Student: What are we starting with, and how does it sit on the target?

Tutor: The target is a PqqD family protein from unclassified Theionarchaea, possibly just one domain of it. The binder is a nanobody of 113 residues, and the model cannot place it on the target with confidence. All structures and outcomes here come from structure prediction, so real binding may differ.

Student: Then these are our sequences, numbered straight along each chain rather than by an antibody scheme.

Target: MRLFVVKTGGRTLRVRKEDFGCAILDRDLYVEGNETVYKVLELFSQGKTLEEAIHILAERENASPEEVRKDVLSLIKMFNDFGWFCEFTETEGE

Starting nanobody: EVQLVESGGGVVQPGGSLRLSCVASRISVIIAEAAWYRQTPGNQRDWLATIYPYDIKRYADSVKGRFTVSRDNAKNTVYLQMNSLRPEDTALYYCRDEINGYWGQGTLVTVSS

The predicted pose of the binder on its target:
Amino acid sequence: MRLFVVKTGGRTLRVRKEDFGCAILDRDLYVEGNETVYKVLELFSQGKTLEEAIHILAERENASPEEVRKDVLSLIKMFNDFGWFCEFTETEGE
Amino acid sequence: EVQLVESGGGVVQPGGSLRLSCVASRISVIIAEAAWYRQTPGNQRDWLATIYPYDIKRYADSVKGRFTVSRDNAKNTVYLQMNSLRPEDTALYYCRDEINGYWGQGTLVTVSS
Repeated sequence: MRLFVVKTGGRTLRVRKEDFGCAILDRDLYVEGNETVYKVLELFSQGKTLEEAIHILAERENASPEEVRKDVLSLIKMFNDFGWFCEFTETEGE
Repeated sequence: EVQLVESGGGVVQPGGSLRLSCVASRISVIIAEAAWYRQTPGNQRDWLATIYPYDIKRYADSVKGRFTVSRDNAKNTVYLQMNSLRPEDTALYYCRDEINGYWGQGTLVTVSS
């Protein structure tokens, strides 16, 4: 099934895989995102932490963890502006 | 001073399509978050769609599935592709830079049989 749910900040997001990436339904608000947005939301729906998601994406995409980290943090900031995620403080893992 | 310029409006039959463009007057201005609105006489401007970084796009219920917002960063241009047009889509269409609050002058779309 290409549909999953992300619960965050008292919201329930329904996310569907699409050819262009994903469609996201937040009650009556319809949002589209690209493949990167889909992958990040999928990992969060699986309960991954920020650091776990960055590591998994960097490995799967054969990409620099630092580049992936920048992208993920930028996405989280936009999601927070939509009211999807609570604000959080970045913490280096070690 | 930054100006936004919409184009692509015109007269079209129901079921037809139009593609609107919105470009910033200065090449150094990046439209990072842009939105489309429309207005009919006697009414407030209605939000239709917004495009964000990473191709994140939001649509109003009234246009989802029919309208698509997109951008070409090389041309610093934002587009609104309108398909399956209906007479109630007749309006003056505006683009807006959502970060800086700039509006264009609007482009008229008339859908009539």

The first candidate has Y52D and R58Y, both in the nanobody's CDR2. How does it fare?

Tutor: Neither old residue has a reliable partner yet. The candidate ranks lower than the start, which remains the template, meaning the best design so far. Trading an aromatic ring for an acid at one site and a positive charge for a ring at the other leaves the pose uncertain.

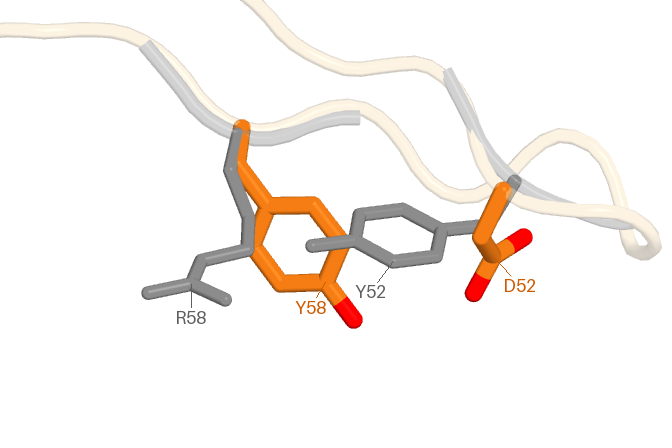
Y52D and R58Y, with the old binder laid onto the new pose, old side chains gray and new ones orange; target residues would be blue, but none is close enough to draw. Throughout, dashed lines are the polar contacts of just the one model drawn; the text follows the consensus of the predictions, so the two can differ.

Student: What about S28T in CDR1, with Y54H and I56T in CDR2?

Tutor: These positions have no known contacts either. It ranks lower too. CDR2 becomes more polar, but with no trustworthy pose, I can't tie that to the result.

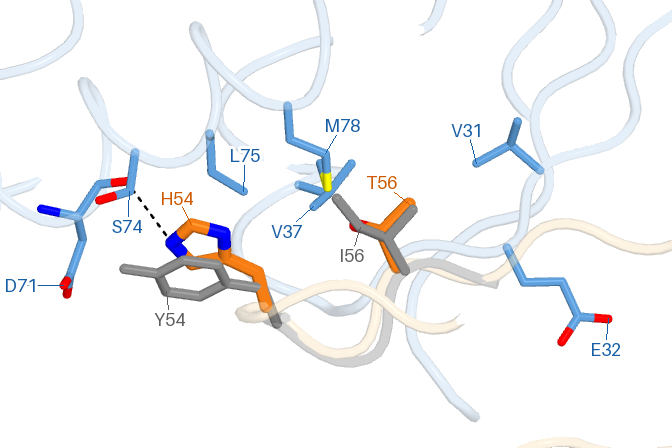
Y54H and I56T, with target residues including V31, D71, L75 and M78.

Student: And Y54R with D55N?

Tutor: That replaces a ring and an acid, both without established partners, and makes CDR2 more positive. The start again ranks higher. The candidate is still not reliably docked, so contacts offer no explanation.

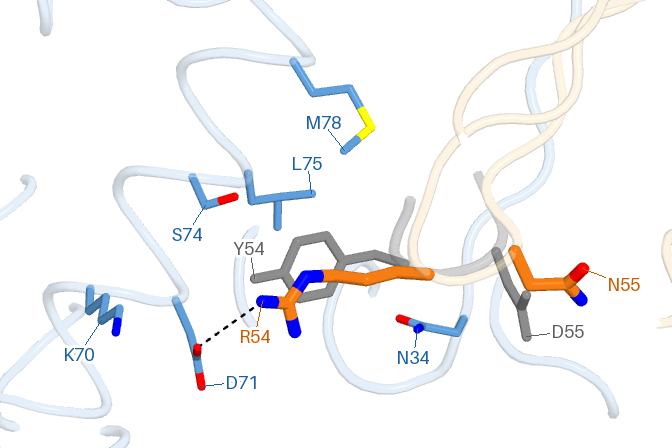
Y54R and D55N, with target residues including N34, D71 and S74.

Student: Suppose we make I56V and Y59F.

Tutor: These CDR2 residues, also unplaced so far, lose a carbon and a hydroxyl respectively. The candidate ranks higher and becomes the template. Now there is a confident pose. V56 rests against the target's helical M78 and F82. F59 lies against Y30 and E32 on a target strand, and its backbone hydrogen-bonds to that of Y30. The binder's K57 likewise bonds to the backbone of E32. CDR2 seems to pair with the strand while covering a hydrophobic patch beside it, though either mutation could be responsible.

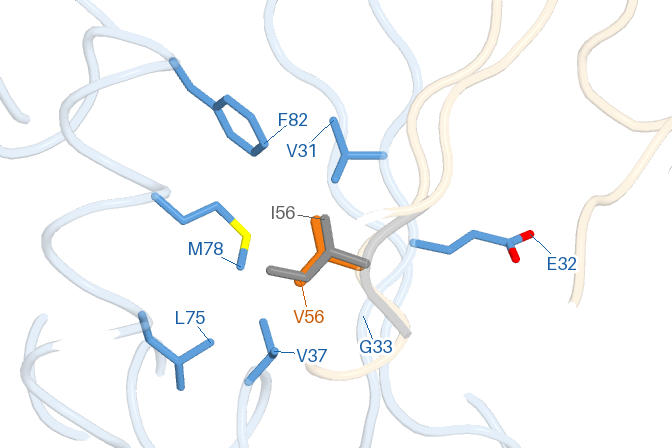
I56V, with target residues including V31, G33, M78 and F82.

Student: What happens with Y54L and K57W?

Tutor: Y54 hydrogen-bonds to the target's D71, and through its backbone to N34, while touching D71, S74 and L75. K57 lies against the target's E32, sharing that backbone bond. This candidate ranks far lower, and the pose is no longer dependable. Leucine cannot make tyrosine's side-chain hydrogen bond, and tryptophan puts a bulky ring where lysine complemented an acid. Either might matter.

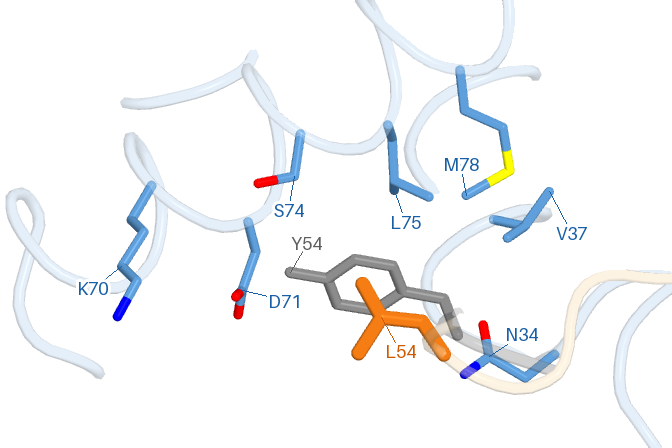
Y54L, laid onto the earlier design's pose, with target residues including N34, D71, S74 and L75.

Student: How about R58E and F59Y?

Tutor: R58 lies across the target's L29, V31 and F82, and F59 holds the strand at Y30 and E32. The ranking falls a long way, and the model loses confidence in the placement. Arginine's long stem can cover hydrophobic residues, whereas glutamate may bring its charge too close to them. The restored hydroxyl at 59 could also contribute.

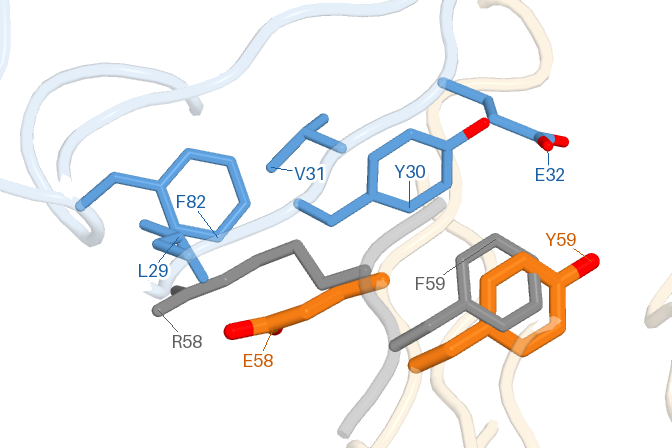
R58E and F59Y, with the target's L29, Y30, V31, E32 and F82.

Student: Take Y54V, V56L and R58I together.

Tutor: On the target, Y54 reaches N34, D71, S74 and L75, V56 meets M78 and F82, and R58 covers L29, V31 and F82. The trio ranks lower, with no reliable pose. All three replacements are hydrophobic, which suggests that shape matters as well as greasiness.

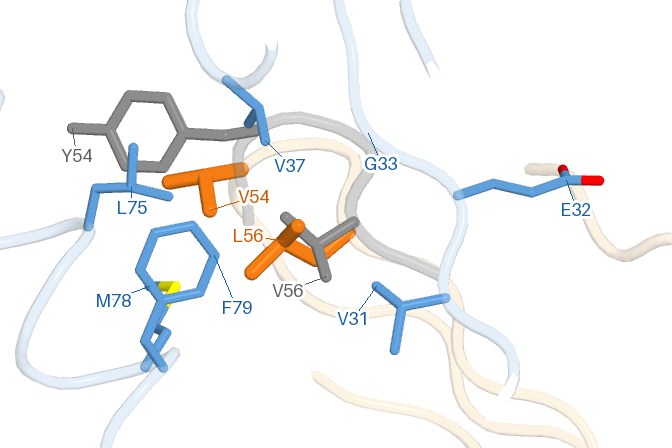
V56L and Y54V, with target residues including V31, G33, L75 and M78.

Student: What do E33R in CDR1 and P53E in CDR2 do?

Tutor: The binder's E33 has no lasting contact, while P53 leans on the target's M78. This pair ranks higher and is carried forward. R33 forms a salt bridge with the target's D81, and E53 only grazes M78. V56 gains the target's F79, while Y54 lets go of D71. Swapping a negative charge for a positive one near an acid is a plausible reason, although the two mutations aren't separated.

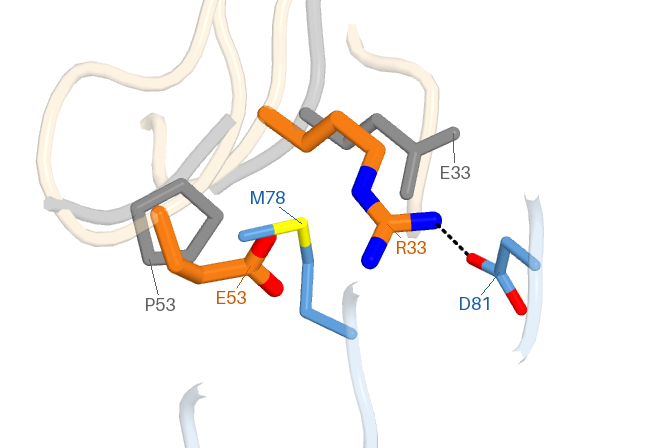
E33R and P53E, with the target's M78 and D81.

Student: And R58L with F59H?

Tutor: R58 still spans the target's L29, V31 and F82, and F59 sits against Y30 and E32. The result ranks lower than the template. L58 reaches only L29, and H59 keeps no steady contact, though Y54 recovers its hydrogen bond to the target's D71. The smaller, more polar histidine may cover the strand less well than phenylalanine.

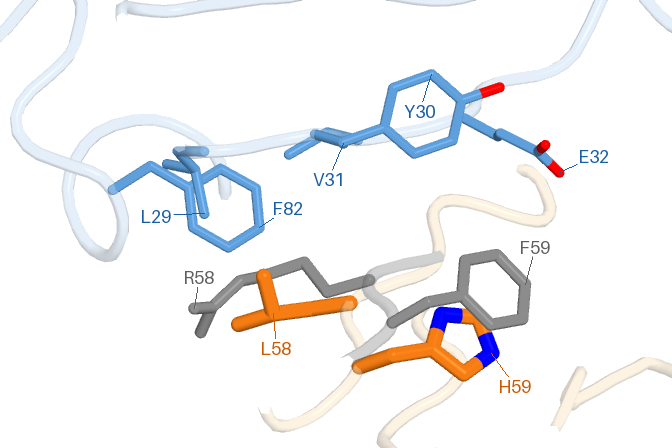
R58L and F59H, with the target's L29, Y30, V31, E32 and F82.

Student: What if the mutations are Y52F and R58K?

Tutor: Y52 rests on the target's M78 and F82, and R58 on L29, V31 and F82. Conservative as they are, the changes rank lower. F52 keeps both partners, while K58 misses V31. That loss or the missing tyrosine hydroxyl might count, but the contacts don't settle it.

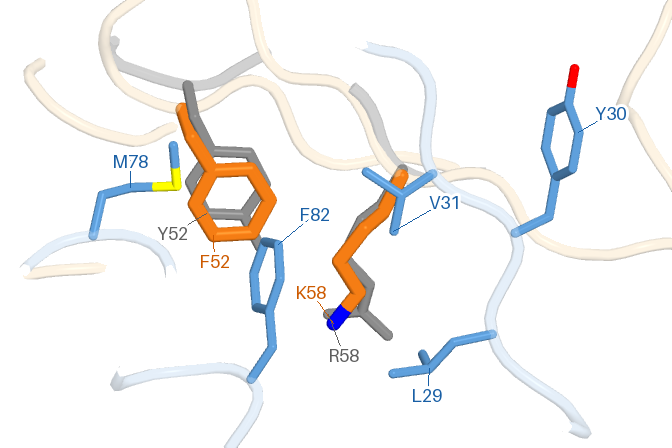
R58K and Y52F, with the target's L29, Y30, V31, M78 and F82.

Student: How does the template respond to Y54G and R58A?

Tutor: Y54 touches the target's S74 and L75 and bonds through its backbone to N34, and R58 has the same three partners. With both side chains cut back, the design ranks higher and takes over as the template. G54 keeps the N34 bond, and A58 touches only F82. The framework's W47 now meets the target's L29, F59 makes its backbone bond with Y30, and V56 gains the target's G33 while leaving F79 and F82. Less bulk may let the nanobody settle closer to the strand. If so, the contact K58 lost was not important in itself.

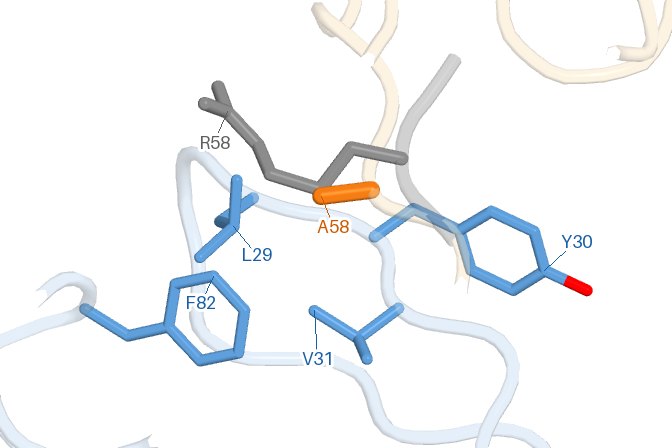
R58A, with the target's L29, Y30, V31 and F82.

Student: What about I30E and I31P in CDR1, plus D55N?

Tutor: Neither isoleucine has a consistent target contact, and D55 just brushes the target's E32. This candidate ranks higher, so the template takes all three mutations. The contacts are essentially unchanged and don't explain it. Asparagine may ease repulsion from E32, or proline may stiffen CDR1. D55N also appeared in an earlier, lower-ranking candidate, so its setting or companions probably matter.

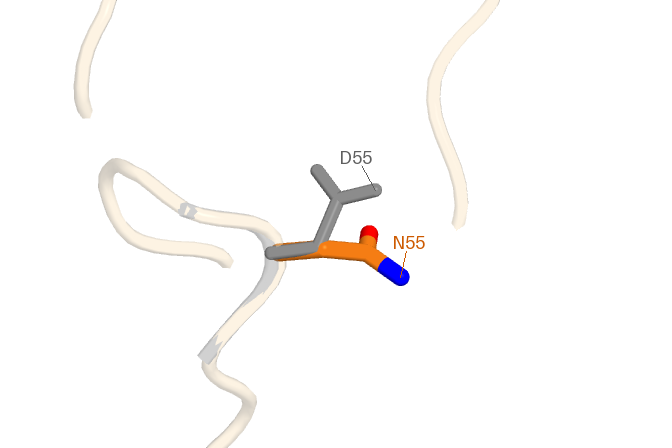
D55N, with no target residue near enough to be drawn.

Student: Then E53M with F59Y?

Tutor: E53 hardly touches the target's M78, while F59 lies against Y30 and E32 and bonds to Y30's backbone. The pair ranks lower. M53 finds no steady partner despite being hydrophobic. Y59 keeps both interactions with Y30 but loses E32, which may be part of the cost.

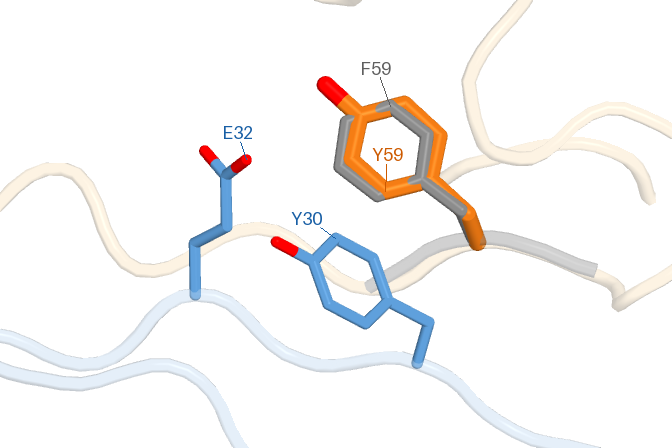
F59Y, with the target's Y30 and E32.

Student: How do G54P, A58K and F59Y work together?

Tutor: G54 makes the backbone bond to the target's N34, A58 touches F82, and F59 holds Y30 and E32. This combination ranks far lower and has no trustworthy pose. Proline restricts the backbone and lacks an amide hydrogen, so it may disturb the loop at N34. Lysine also restores bulk at 58, and we can't divide the blame among the three.

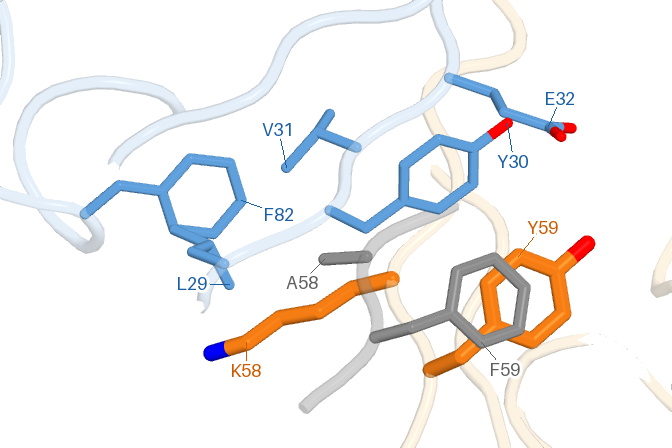
A58K and F59Y, with the target's L29, Y30, V31, E32 and F82.

Student: And Y52R with F59P?

Tutor: Y52 covers the target's M78 and F82, and F59 pairs with the strand at Y30. The template ranks far higher than this candidate, whose placement becomes uncertain. Arginine brings charge to a hydrophobic patch, while proline removes an aromatic ring and suits strand pairing poorly. Both sides of the interface are probably disturbed.

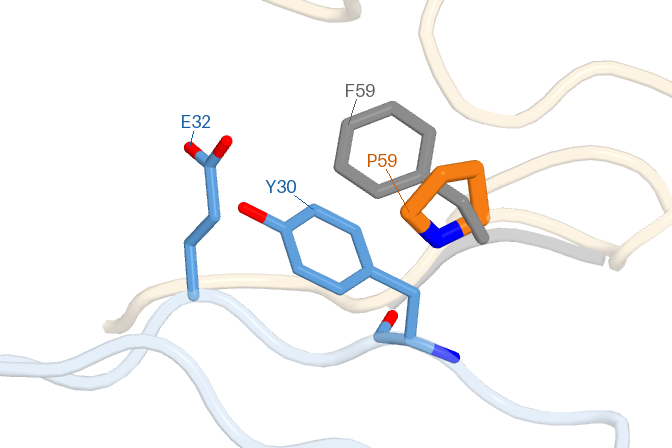
F59P, laid onto the earlier design's pose, with the target's Y30 and E32.

Student: What comes of V56T and F59Y?

Tutor: V56 nestles against the target's G33 and M78, and F59 against Y30 and E32. The candidate ranks lower. Both new residues keep those contacts, including the backbone bond, so lost partners aren't the explanation. Each mutation adds a hydroxyl, which may be costly to shield from water.

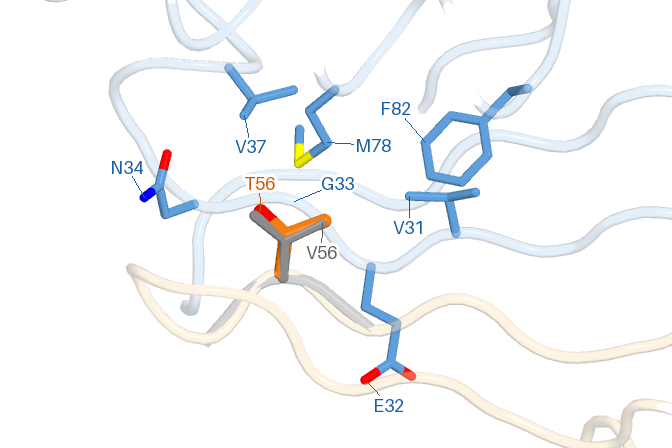
V56T, with target residues including V31, G33, M78 and F82.

Student: And G54A with F59Y?

Tutor: G54 bonds to the target's N34, and F59 has its usual hold on Y30 and E32. This one also ranks lower. A54 and Y59 preserve those interactions, but V56 loses the target's G33. The added methyl may nudge the loop, though the hydroxyl at 59 could equally be the cause.

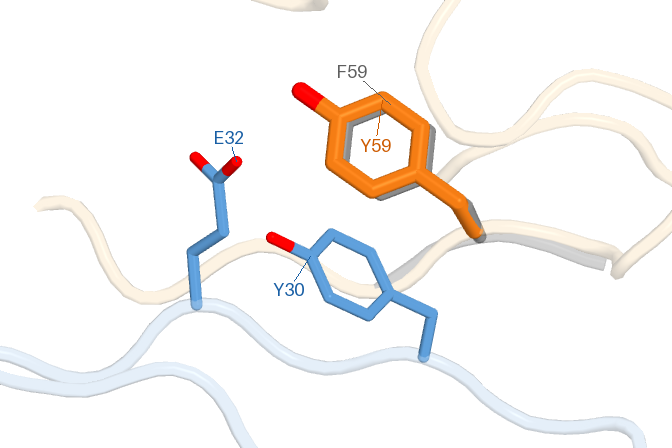
F59Y, with the target's Y30 and E32.

Student: Which design is best overall?

Tutor: The template that gained I30E, I31P and D55N, on top of I56V, Y59F, E33R, P53E, Y54G and R58A. It ranks far higher than the start, and its predicted interface is confident.

Final nanobody: EVQLVESGGGVVQPGGSLRLSCVASRISVEPARAAWYRQTPGNQRDWLATIYEGNVKAFADSVKGRFTVSRDNAKNTVYLQMNSLRPEDTALYYCRDEINGYWGQGTLVTVSS

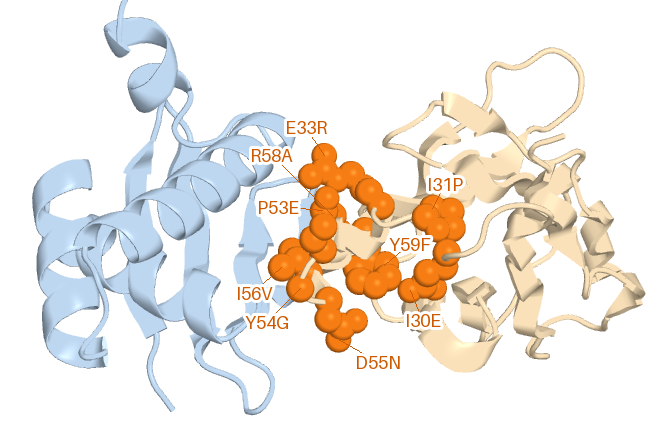
The whole final complex, with the target pale blue, the binder pale orange and side chains that differ from the start as orange spheres.

Student: So what does this target want from a binder?

Tutor: The predictions favor a CDR2 that runs along the target's strand, with backbone bonds from binder positions 54, 57 and 59 to N34, E32 and Y30 respectively. The framework extends this, with D61 bonding to the backbone of the target's D28, K64 against Y30 and W47 against L29.

For side chains, they favor aromatic Y52 over the target's M78 and F82, compact hydrophobic V56 against G33 and M78, the small pair G54 and A58, and phenylalanine at 59. R33 near the target's D81 may help, although that salt bridge isn't among the final design's contacts.

The things to avoid appear to be proline at 54 or 59, charge at 52, an acid at 58, a bulky ring at 57, and added hydroxyls at 56 or 59. Every candidate that restores Y59 ranks lower, but mutations always come in groups here, so each single-position preference remains an inference.